User: How can a small helical binder grip a surface where little alanines and greasy side chains lie among charged groups that prefer water? The target is pyridoxamine 5'-phosphate oxidase from Geodermatophilaceae, possibly just one domain.

Target: MTPAEGERRVDVLDEAECRALLAASSLARVAFTEGAMPAIQPASFGMSGNDLVISSGLDSGMVAGSRGAVLAFEVDDYDVGARTGWSVTVIGPSRLISDPSRVTALDALGIAPWVPATTRCYIALHMTVVRGRRISSLEAIDSGRPPPYTDPAQDPRMPH

Starting minibinder: SMKEEAKRLLREAIAIMKEEGYYPDLIRVIESLLERAEKAGEDDEALFRRAIEAAKIIIEDYRRK

Modelled complex:
């Protein structure tokens, strides 16, 4: 056991906490396959129902890798000095949204890319698998509230 | 207004999380979102939609229990 493992706690986030963190966030890292090679790219996004709507451009490698493919998607916020924080990962099927009327409707989400694209489009990622984790310091746990339930038998997908 | 609805829901979600003992990093994220909503102009609808969605997820989860 390392000192970090003895002084830290790793918790599984329930689905509601994961979805709340995703809804409150605006920048993610998207993992996809381009030419049989893995790639990772940051992207602006917003939540719409059970979809994550990712802004992109038609000429991007992300669009090439997203036509019907399963993508991985990740948001996090870690304190590097304290080595604490959280992350949420999403895996699911994707679809390209490039029809001009649908693109215009999604512009209302206000998720413009940080670097302008020549031709705007969106990738809708269905949240099929949503997993989250939290790394906490044992000392910091006393200064905050414990999670509502951390029993290993607790499963966010479990009926009430 | 959308701004006032966002702020009201965020405050309710924060109150729920503090009473029920949610982890401080989730509370901090939602408090940061409230702070941004308080400073934003009425026309920042994208921010308010994000705030409302995040808050509703928390409130609805509480009500299911």

Reply: It has to cover the nonpolar parts without burying unpaired charges. At the start, its second and third helices lie against the target helix bearing Ala20, Leu21, Ala23 and Ala24. All structures and outcomes here are computed, with none checked by experiment. Each candidate carries mutations in the current lead, initially the starting binder, and is compared with it.

User: What about Met17 to Ala, Ala54 to Arg and Ile58 to Val? Met17 has no steady contact, Ala54 meets target Ala23 and Ala24, and Ile58 meets target Ala20.

Reply: The set is predicted to impair binding severely, leaving no reliable pose. Arginine may be too large for the space alanine fills, though the other mutations could contribute.

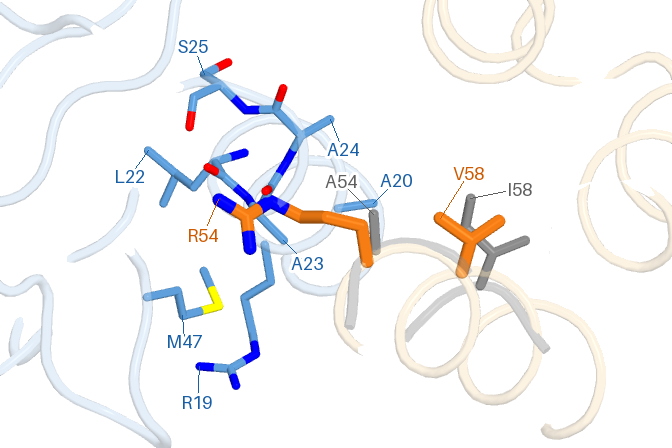
Ala54 to Arg and Ile58 to Val, superimposed near target Ala20, Ala23 and Ala24, with old side chains gray, new ones orange and target residues blue. Only one of the repeated predictions is pictured each time, with dashes for its possible hydrogen bonds; the text counts only contacts that most of the models share.

User: And Pro24 to Asp with Asp25 to Tyr? Pro24 lacks a steady partner; Asp25 touches target Trp86 and forms a salt bridge with target Arg134.

Reply: This pair is predicted to improve binding and becomes the current lead. Asp24 takes over the salt bridge, while Tyr25 lies against target Leu21, Trp86 and Arg134 and hydrogen bonds to target Glu17. The likely benefit is added nonpolar coverage with the charge pair preserved.

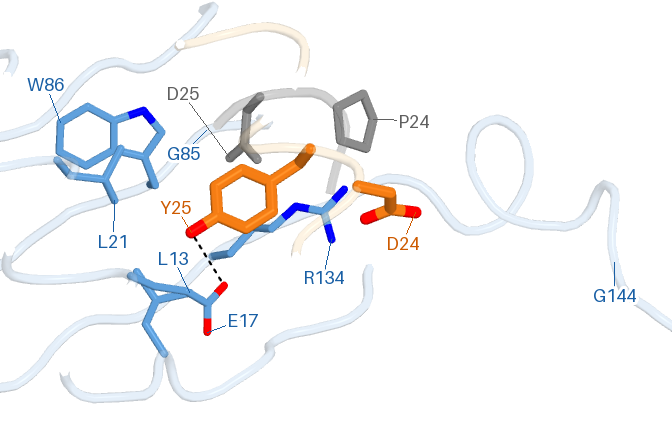
Asp25 to Tyr and Pro24 to Asp near target Glu17, Leu21, Trp86 and Arg134.

User: Take Tyr23 to Met and Ile57 to Glu. Tyr23 hydrogen bonds to target Asp14 and touches Glu17; Ile57 covers target Ala16, Arg19 and Ala20.

Reply: They are predicted to impair binding greatly. The binder shifts and Met23 only grazes the target. Glu57 pairs with target Arg19 but leaves both alanines, suggesting that a salt bridge poorly replaces this hydrophobic packing.

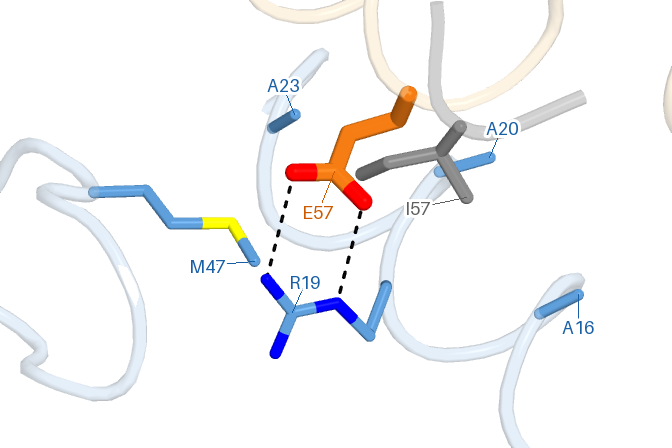
Ile57 to Glu beside target Ala16, Arg19 and Ala20.

User: What happens with Leu26 to Tyr and Ile58 to Phe, at positions touching target Leu21 and Ala20 respectively?

Reply: The candidate is predicted to impair binding sharply, and no dependable arrangement emerges. Two rings may crowd this close helix contact.

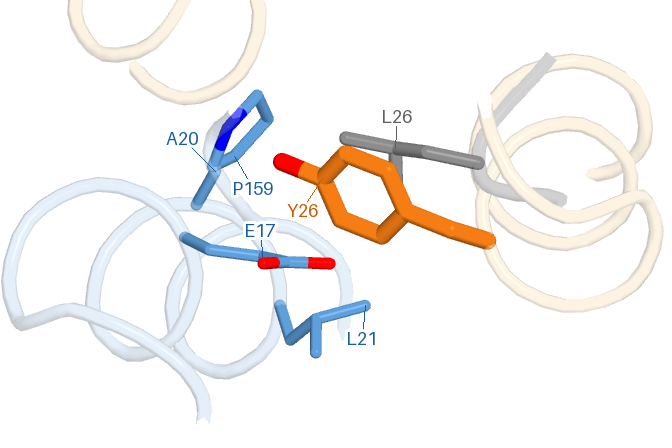
Leu26 to Tyr near target Glu17, Ala20 and Leu21.

User: Consider Tyr23 to Glu, Asp24 to Thr and Tyr25 to His. The originals engage target Asp14, Arg134 and the patch around Leu21, respectively.

Reply: Together they are predicted to impair binding heavily. In a shifted pose, Glu23 pairs with target Arg134 and Thr24 finds no steady partner. His25 keeps target Trp86 but loses Glu17 and Leu21, so preserving a salt bridge seems insufficient.

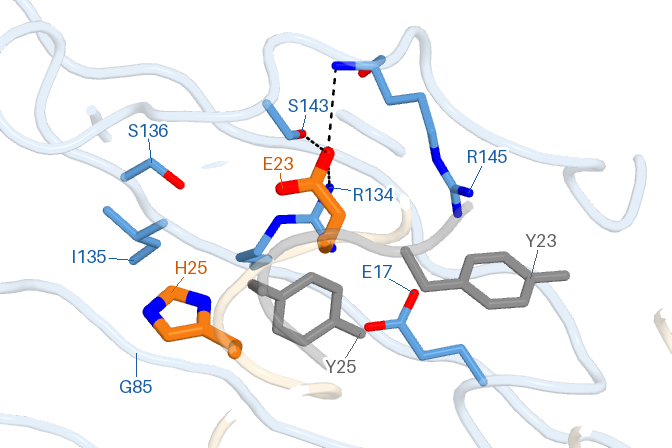
Tyr25 to His and Tyr23 to Glu near target Glu17, Gly85 and Arg134.

User: How about Tyr22 to Arg, Ala46 to Gly and Glu53 to Gln? Tyr22 has no lasting contact, Ala46 touches target Gly110, and Glu53 touches target Ala23 and Met47.

Reply: These are predicted to improve binding, giving a new current lead. The binder shifts, Arg22 pairs with target Asp14, and Gly46 only brushes the surface. Gln53 hydrogen bonds to the backbone of target Met47; its amide can donate such a bond, unlike a carboxylate. Either new polar interaction could be responsible.

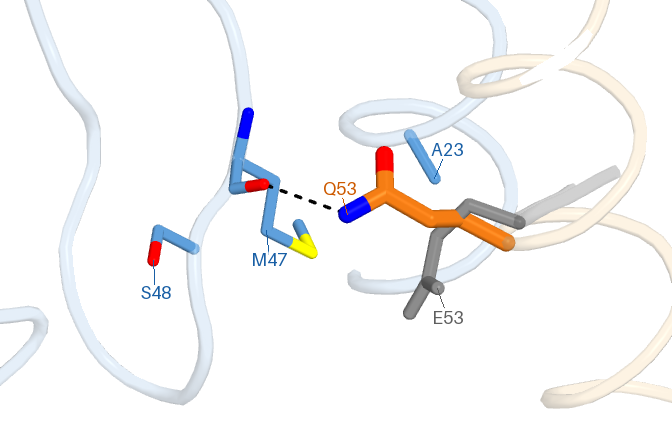
Glu53 to Gln near target Ala23, Met47 and Ser48.

User: Do Glu45 to Val and Glu60 to Asp matter? Neither glutamate steadily touches the target.

Reply: They are predicted to leave binding about unchanged, so the lead stays. Val45 skims target Ala108 and Asp60 remains free, consistent with peripheral positions.

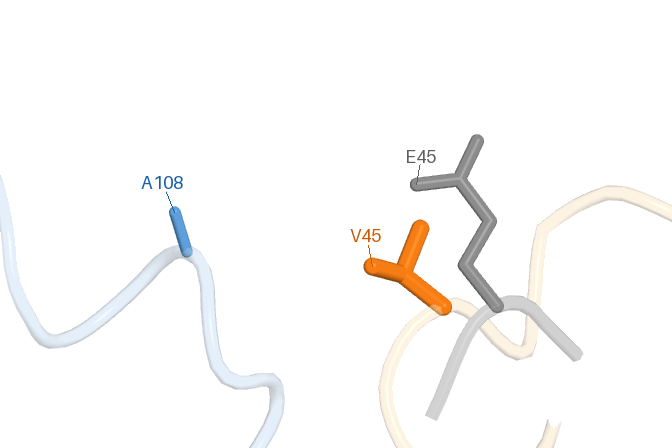
Glu45 to Val beside target Ala108.

User: What of Arg22 to His, Leu26 to Phe, Ile57 to Leu and Ile58 to Phe? Arg22 pairs with target Asp14, Leu26 touches target Leu21, and both isoleucines meet target Ala20.

Reply: The combination is predicted to impair binding. His22 trades the salt bridge for a backbone hydrogen bond with target Arg134. Phe26 reaches target Ala20 and Leu21, but Leu57 loses target Ala16 and Arg19, and Phe58 hardly makes contact. Shape apparently matters as well as hydrophobicity.

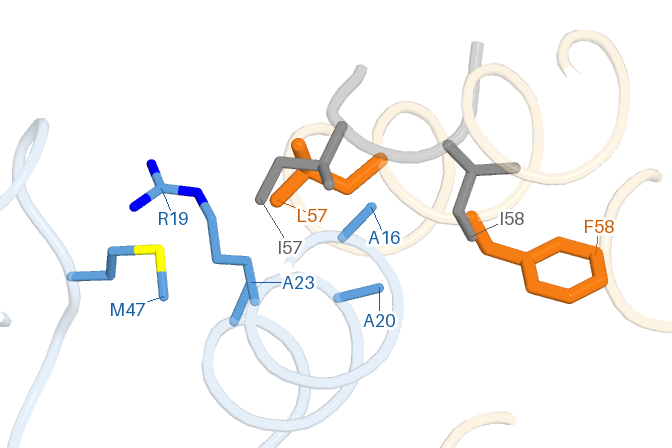
Ile57 to Leu and Ile58 to Phe near target Ala16, Arg19 and Ala20.

User: Suppose we make Tyr23 to Arg, Asp44 to Glu, Arg50 to Glu and Lys65 to Glu. Tyr23 meets target Asp14 and Glu17, Arg50 meets target Ser26, Lys65 grazes target Asp14, and Asp44 is free.

Reply: That is predicted to impair binding substantially. Arg23 pairs with both target acids, but the binder moves, Glu50 makes only glancing contacts, and Tyr25 loses target Glu17 and Leu21. Exposed salt bridges probably cannot repay those losses.

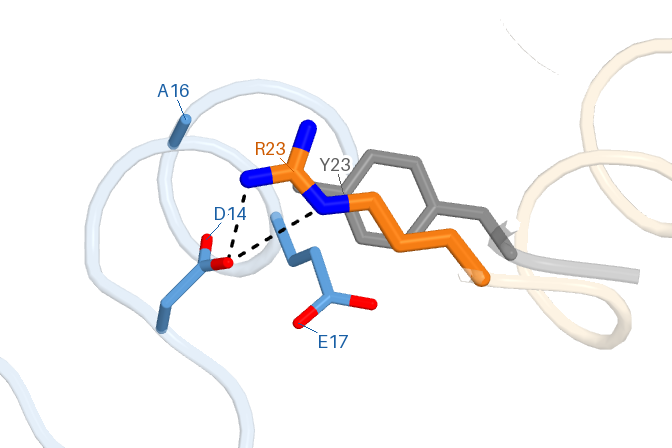
Tyr23 to Arg near target Asp14 and Glu17.

User: And Tyr23 to Phe, Arg28 to Ala, Leu33 to Tyr and Arg36 to Lys? Tyr23 bonds to target Asp14, Arg28 brushes target Pro147, Leu33 touches target Ala24, and Arg36 is free.

Reply: This group is predicted to impair binding by a wide margin. Phe23 keeps target Glu17 but cannot hydrogen bond to Asp14, Tyr33 still meets target Ala24, and Tyr25 loses target Leu21. These modest differences do not clearly explain so large a drop.

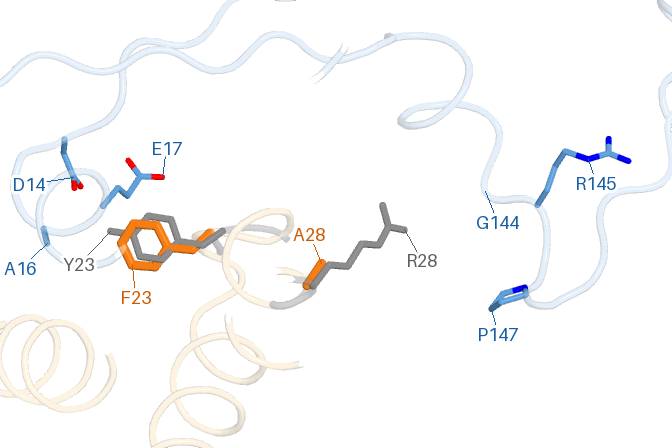
Tyr23 to Phe and Arg28 to Ala near target Asp14, Glu17 and Pro147.

User: What follows from Tyr25 to Asn and Asp61 to Asn? Tyr25 contacts target Leu13, Glu17, Leu21 and Arg134; Asp61 touches target Ala16.

Reply: The two are predicted to impair binding. Asn61 stays on target Ala16, and a shift lets binder Tyr62 hydrogen bond to target Asp14. Asn25, however, retains only target Arg134, and seems too small to replace the ring.

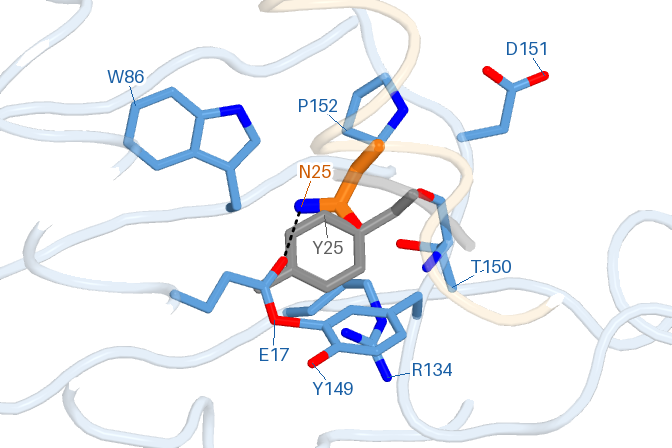
Tyr25 to Asn near target Glu17, Trp86 and Arg134.

User: Consider Arg22 to Met, Tyr25 to Met and Leu33 to Val, where the originals meet target Asp14, the Leu21 patch and Ala24, respectively.

Reply: They are predicted to impair binding drastically. The binder docks differently, with Met25 against target Asp51, Ala124 and His126, and Val33 against target Leu109. Removing a salt bridge and the tyrosine together may leave too little to hold the earlier orientation.

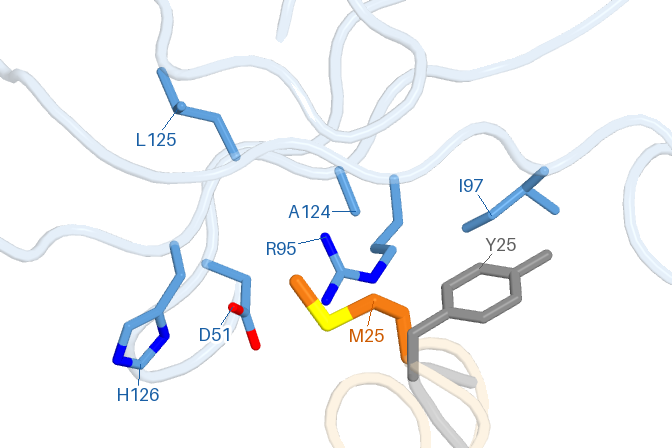
Tyr25 to Met, superimposed near target Asp51, Ala124 and His126.

User: How do Tyr25 to Asp, Gln53 to Glu and Asp61 to His fare? Tyr25 and Gln53 hydrogen bond to target Glu17 and Met47, and Asp61 touches target Ala16.

Reply: The trio is predicted to impair binding strongly. The pose shifts, with Asp25 pairing with target Arg134 and His61 still on target Ala16. Both hydrogen bonds vanish, as does position 25's contact with target Leu21, which plausibly accounts for the loss.

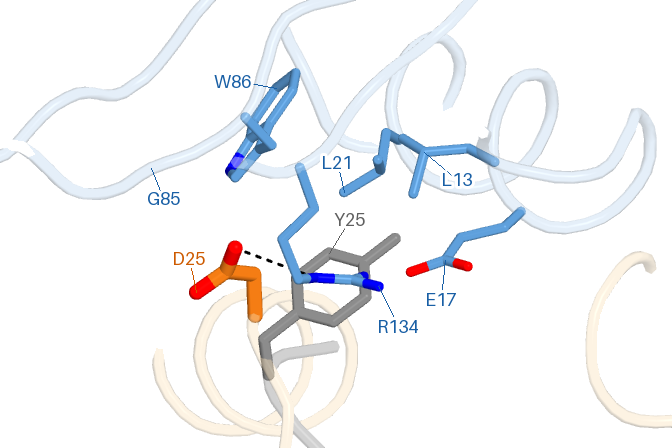
Tyr25 to Asp near target Glu17, Leu21, Trp86 and Arg134.

User: What about Met17 to Leu, Tyr23 to Phe, Asp61 to His and Arg63 to Gly? Tyr23 bonds to target Asp14, Asp61 touches target Ala16, and the others lack steady contacts.

Reply: This candidate is predicted to improve binding and becomes the current lead. Phe23 rests on target Glu17, His61 on target Ala16, and Leu17 and Gly63 remain free. Binder Tyr62 now hydrogen bonds to target Asp14, perhaps compensating for the lost hydroxyl. Removing an acid near that aspartate may also help. Phe23 and His61 both appear in poorer candidates, so context matters.

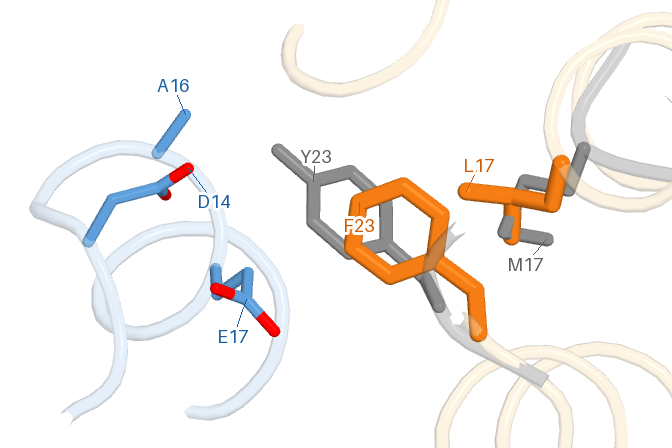
Tyr23 to Phe and Met17 to Leu, shown with target Asp14, Ala16 and Glu17.

User: Take Phe23 to Tyr, Tyr25 to Asp, Gly46 to Asp and Arg49 to Asn. Phe23 and Tyr25 meet target Glu17, Gly46 grazes target Gly110, and Arg49 touches target Leu109 and bonds to the Ala108 backbone.

Reply: These mutations are predicted to impair binding. Tyr23 regains target Asp14, Asp25 pairs with target Arg134, and Asp46 touches target Gly110. Yet position 25 loses target Glu17 and Leu21, and Asn49 scarcely reaches target Ala108. The shorter side chains at 25 and 49 are likely culprits.

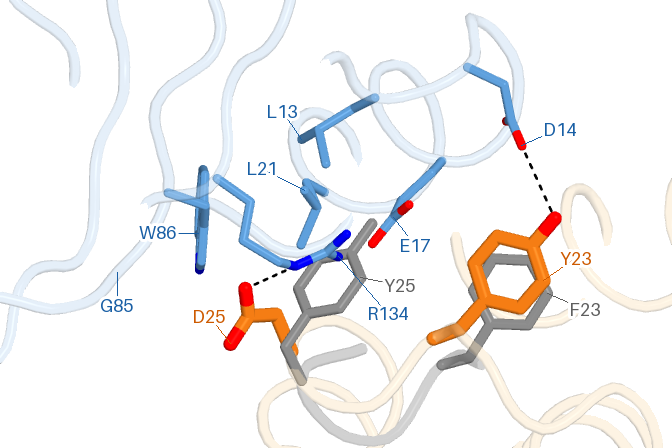
Tyr25 to Asp and Phe23 to Tyr near target Asp14, Glu17, Trp86 and Arg134.

User: And Arg50 to Ala with Ile57 to Val? Arg50 touches target Ser26; Ile57 covers target Ala16, Arg19 and Ala20.

Reply: The pair is predicted to impair binding. Val57 keeps all three partners, but Ala50 loses target Ser26 and binder Arg49 slips off target Leu109. Trimming both side chains probably loosens the fit.

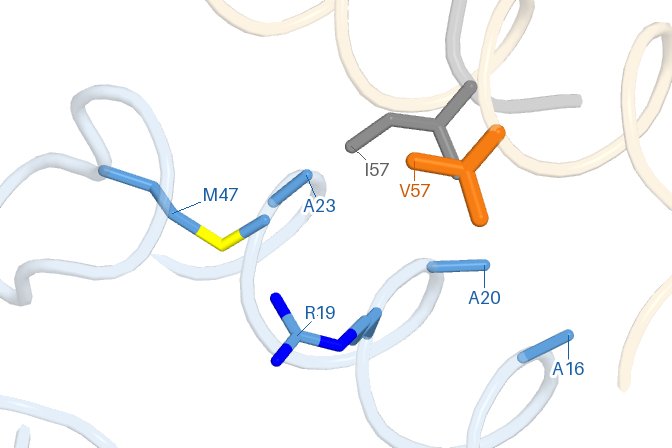
Ile57 to Val near target Ala16, Arg19 and Ala20.

User: What happens with Leu26 to Asn, Gln53 to Trp and Tyr62 to Arg? Leu26 touches target Leu21, while Gln53 and Tyr62 hydrogen bond to target Met47 and Asp14.

Reply: They are predicted to impair binding severely, with no trustworthy pose. Placing an amide against leucine while replacing two hydrogen-bonding residues may disrupt too much at once.

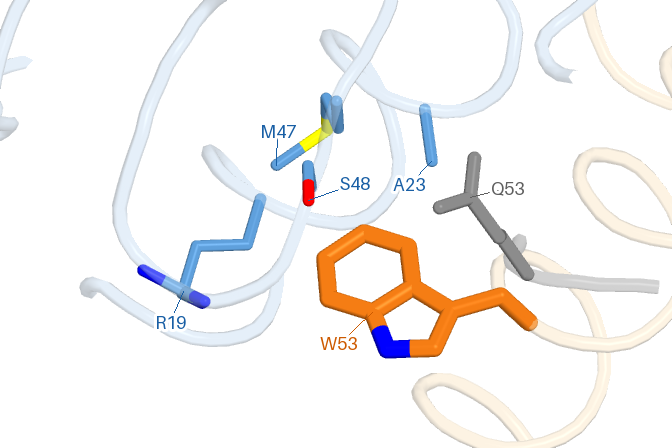
Gln53 to Trp near target Arg19, Ala23 and Met47.

User: How about Val29 to Thr, Ala54 to Lys and Ile58 to Leu? The originals touch target Leu21, the Ala23 and Ala24 pair, and Ala20, respectively.

Reply: This set is predicted to impair binding greatly, and its placement is uncertain. As with arginine, a long charged residue at 54 may not fit, although both candidates also alter Ile58.

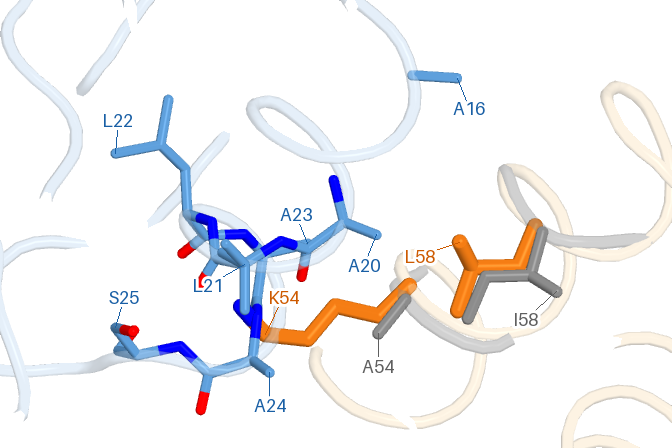
Ala54 to Lys and Ile58 to Leu, superimposed near target Ala20, Ala23 and Ala24.

User: Which design comes out best overall?

Reply: The current lead, which combines the three accepted sets of mutations. It has a confidently modelled interface and is predicted to bind far better than the start.

Final minibinder: SMKEEAKRLLREAIAILKEEGRFDYLIRVIESLLERAEKAGEDDEGLFRRAIQAAKIIIEHYGRK

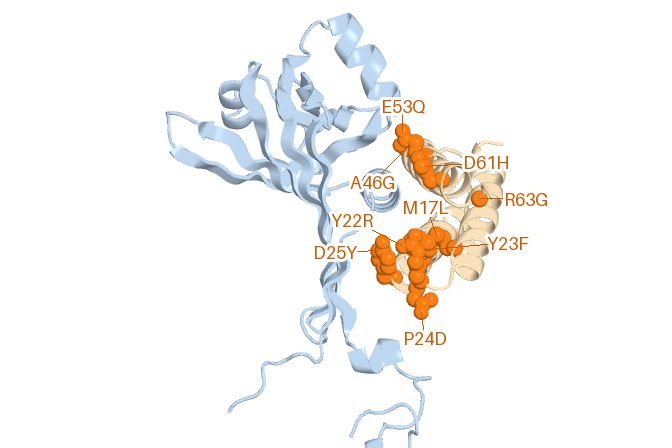
The final complex, with the target pale blue, the binder pale orange and side chains differing from the start as orange spheres.

User: So what does this target want from a binder?

Reply: The predictions favor a closely fitted nonpolar center: binder Leu26 and Val29 on target Leu21, Leu33 and a small Ala54 by target Ala24, and isoleucines at 57 and 58 over target Ala20. Position 25 suits tyrosine, which covers target Leu21 and Trp86 while hydrogen bonding to Glu17.

Around that center, they favor donors: binder Gln53 and Arg49 for the backbones of target Met47 and Ala108, and Tyr62 for target Asp14. Binder Phe23, Arg50 and His61 add packing at the edges.

They disfavor long charged residues at 54, polar or bulky replacements in the center, and giving up packing for a salt bridge. Because mutations always come in groups, each single-position preference remains an inference.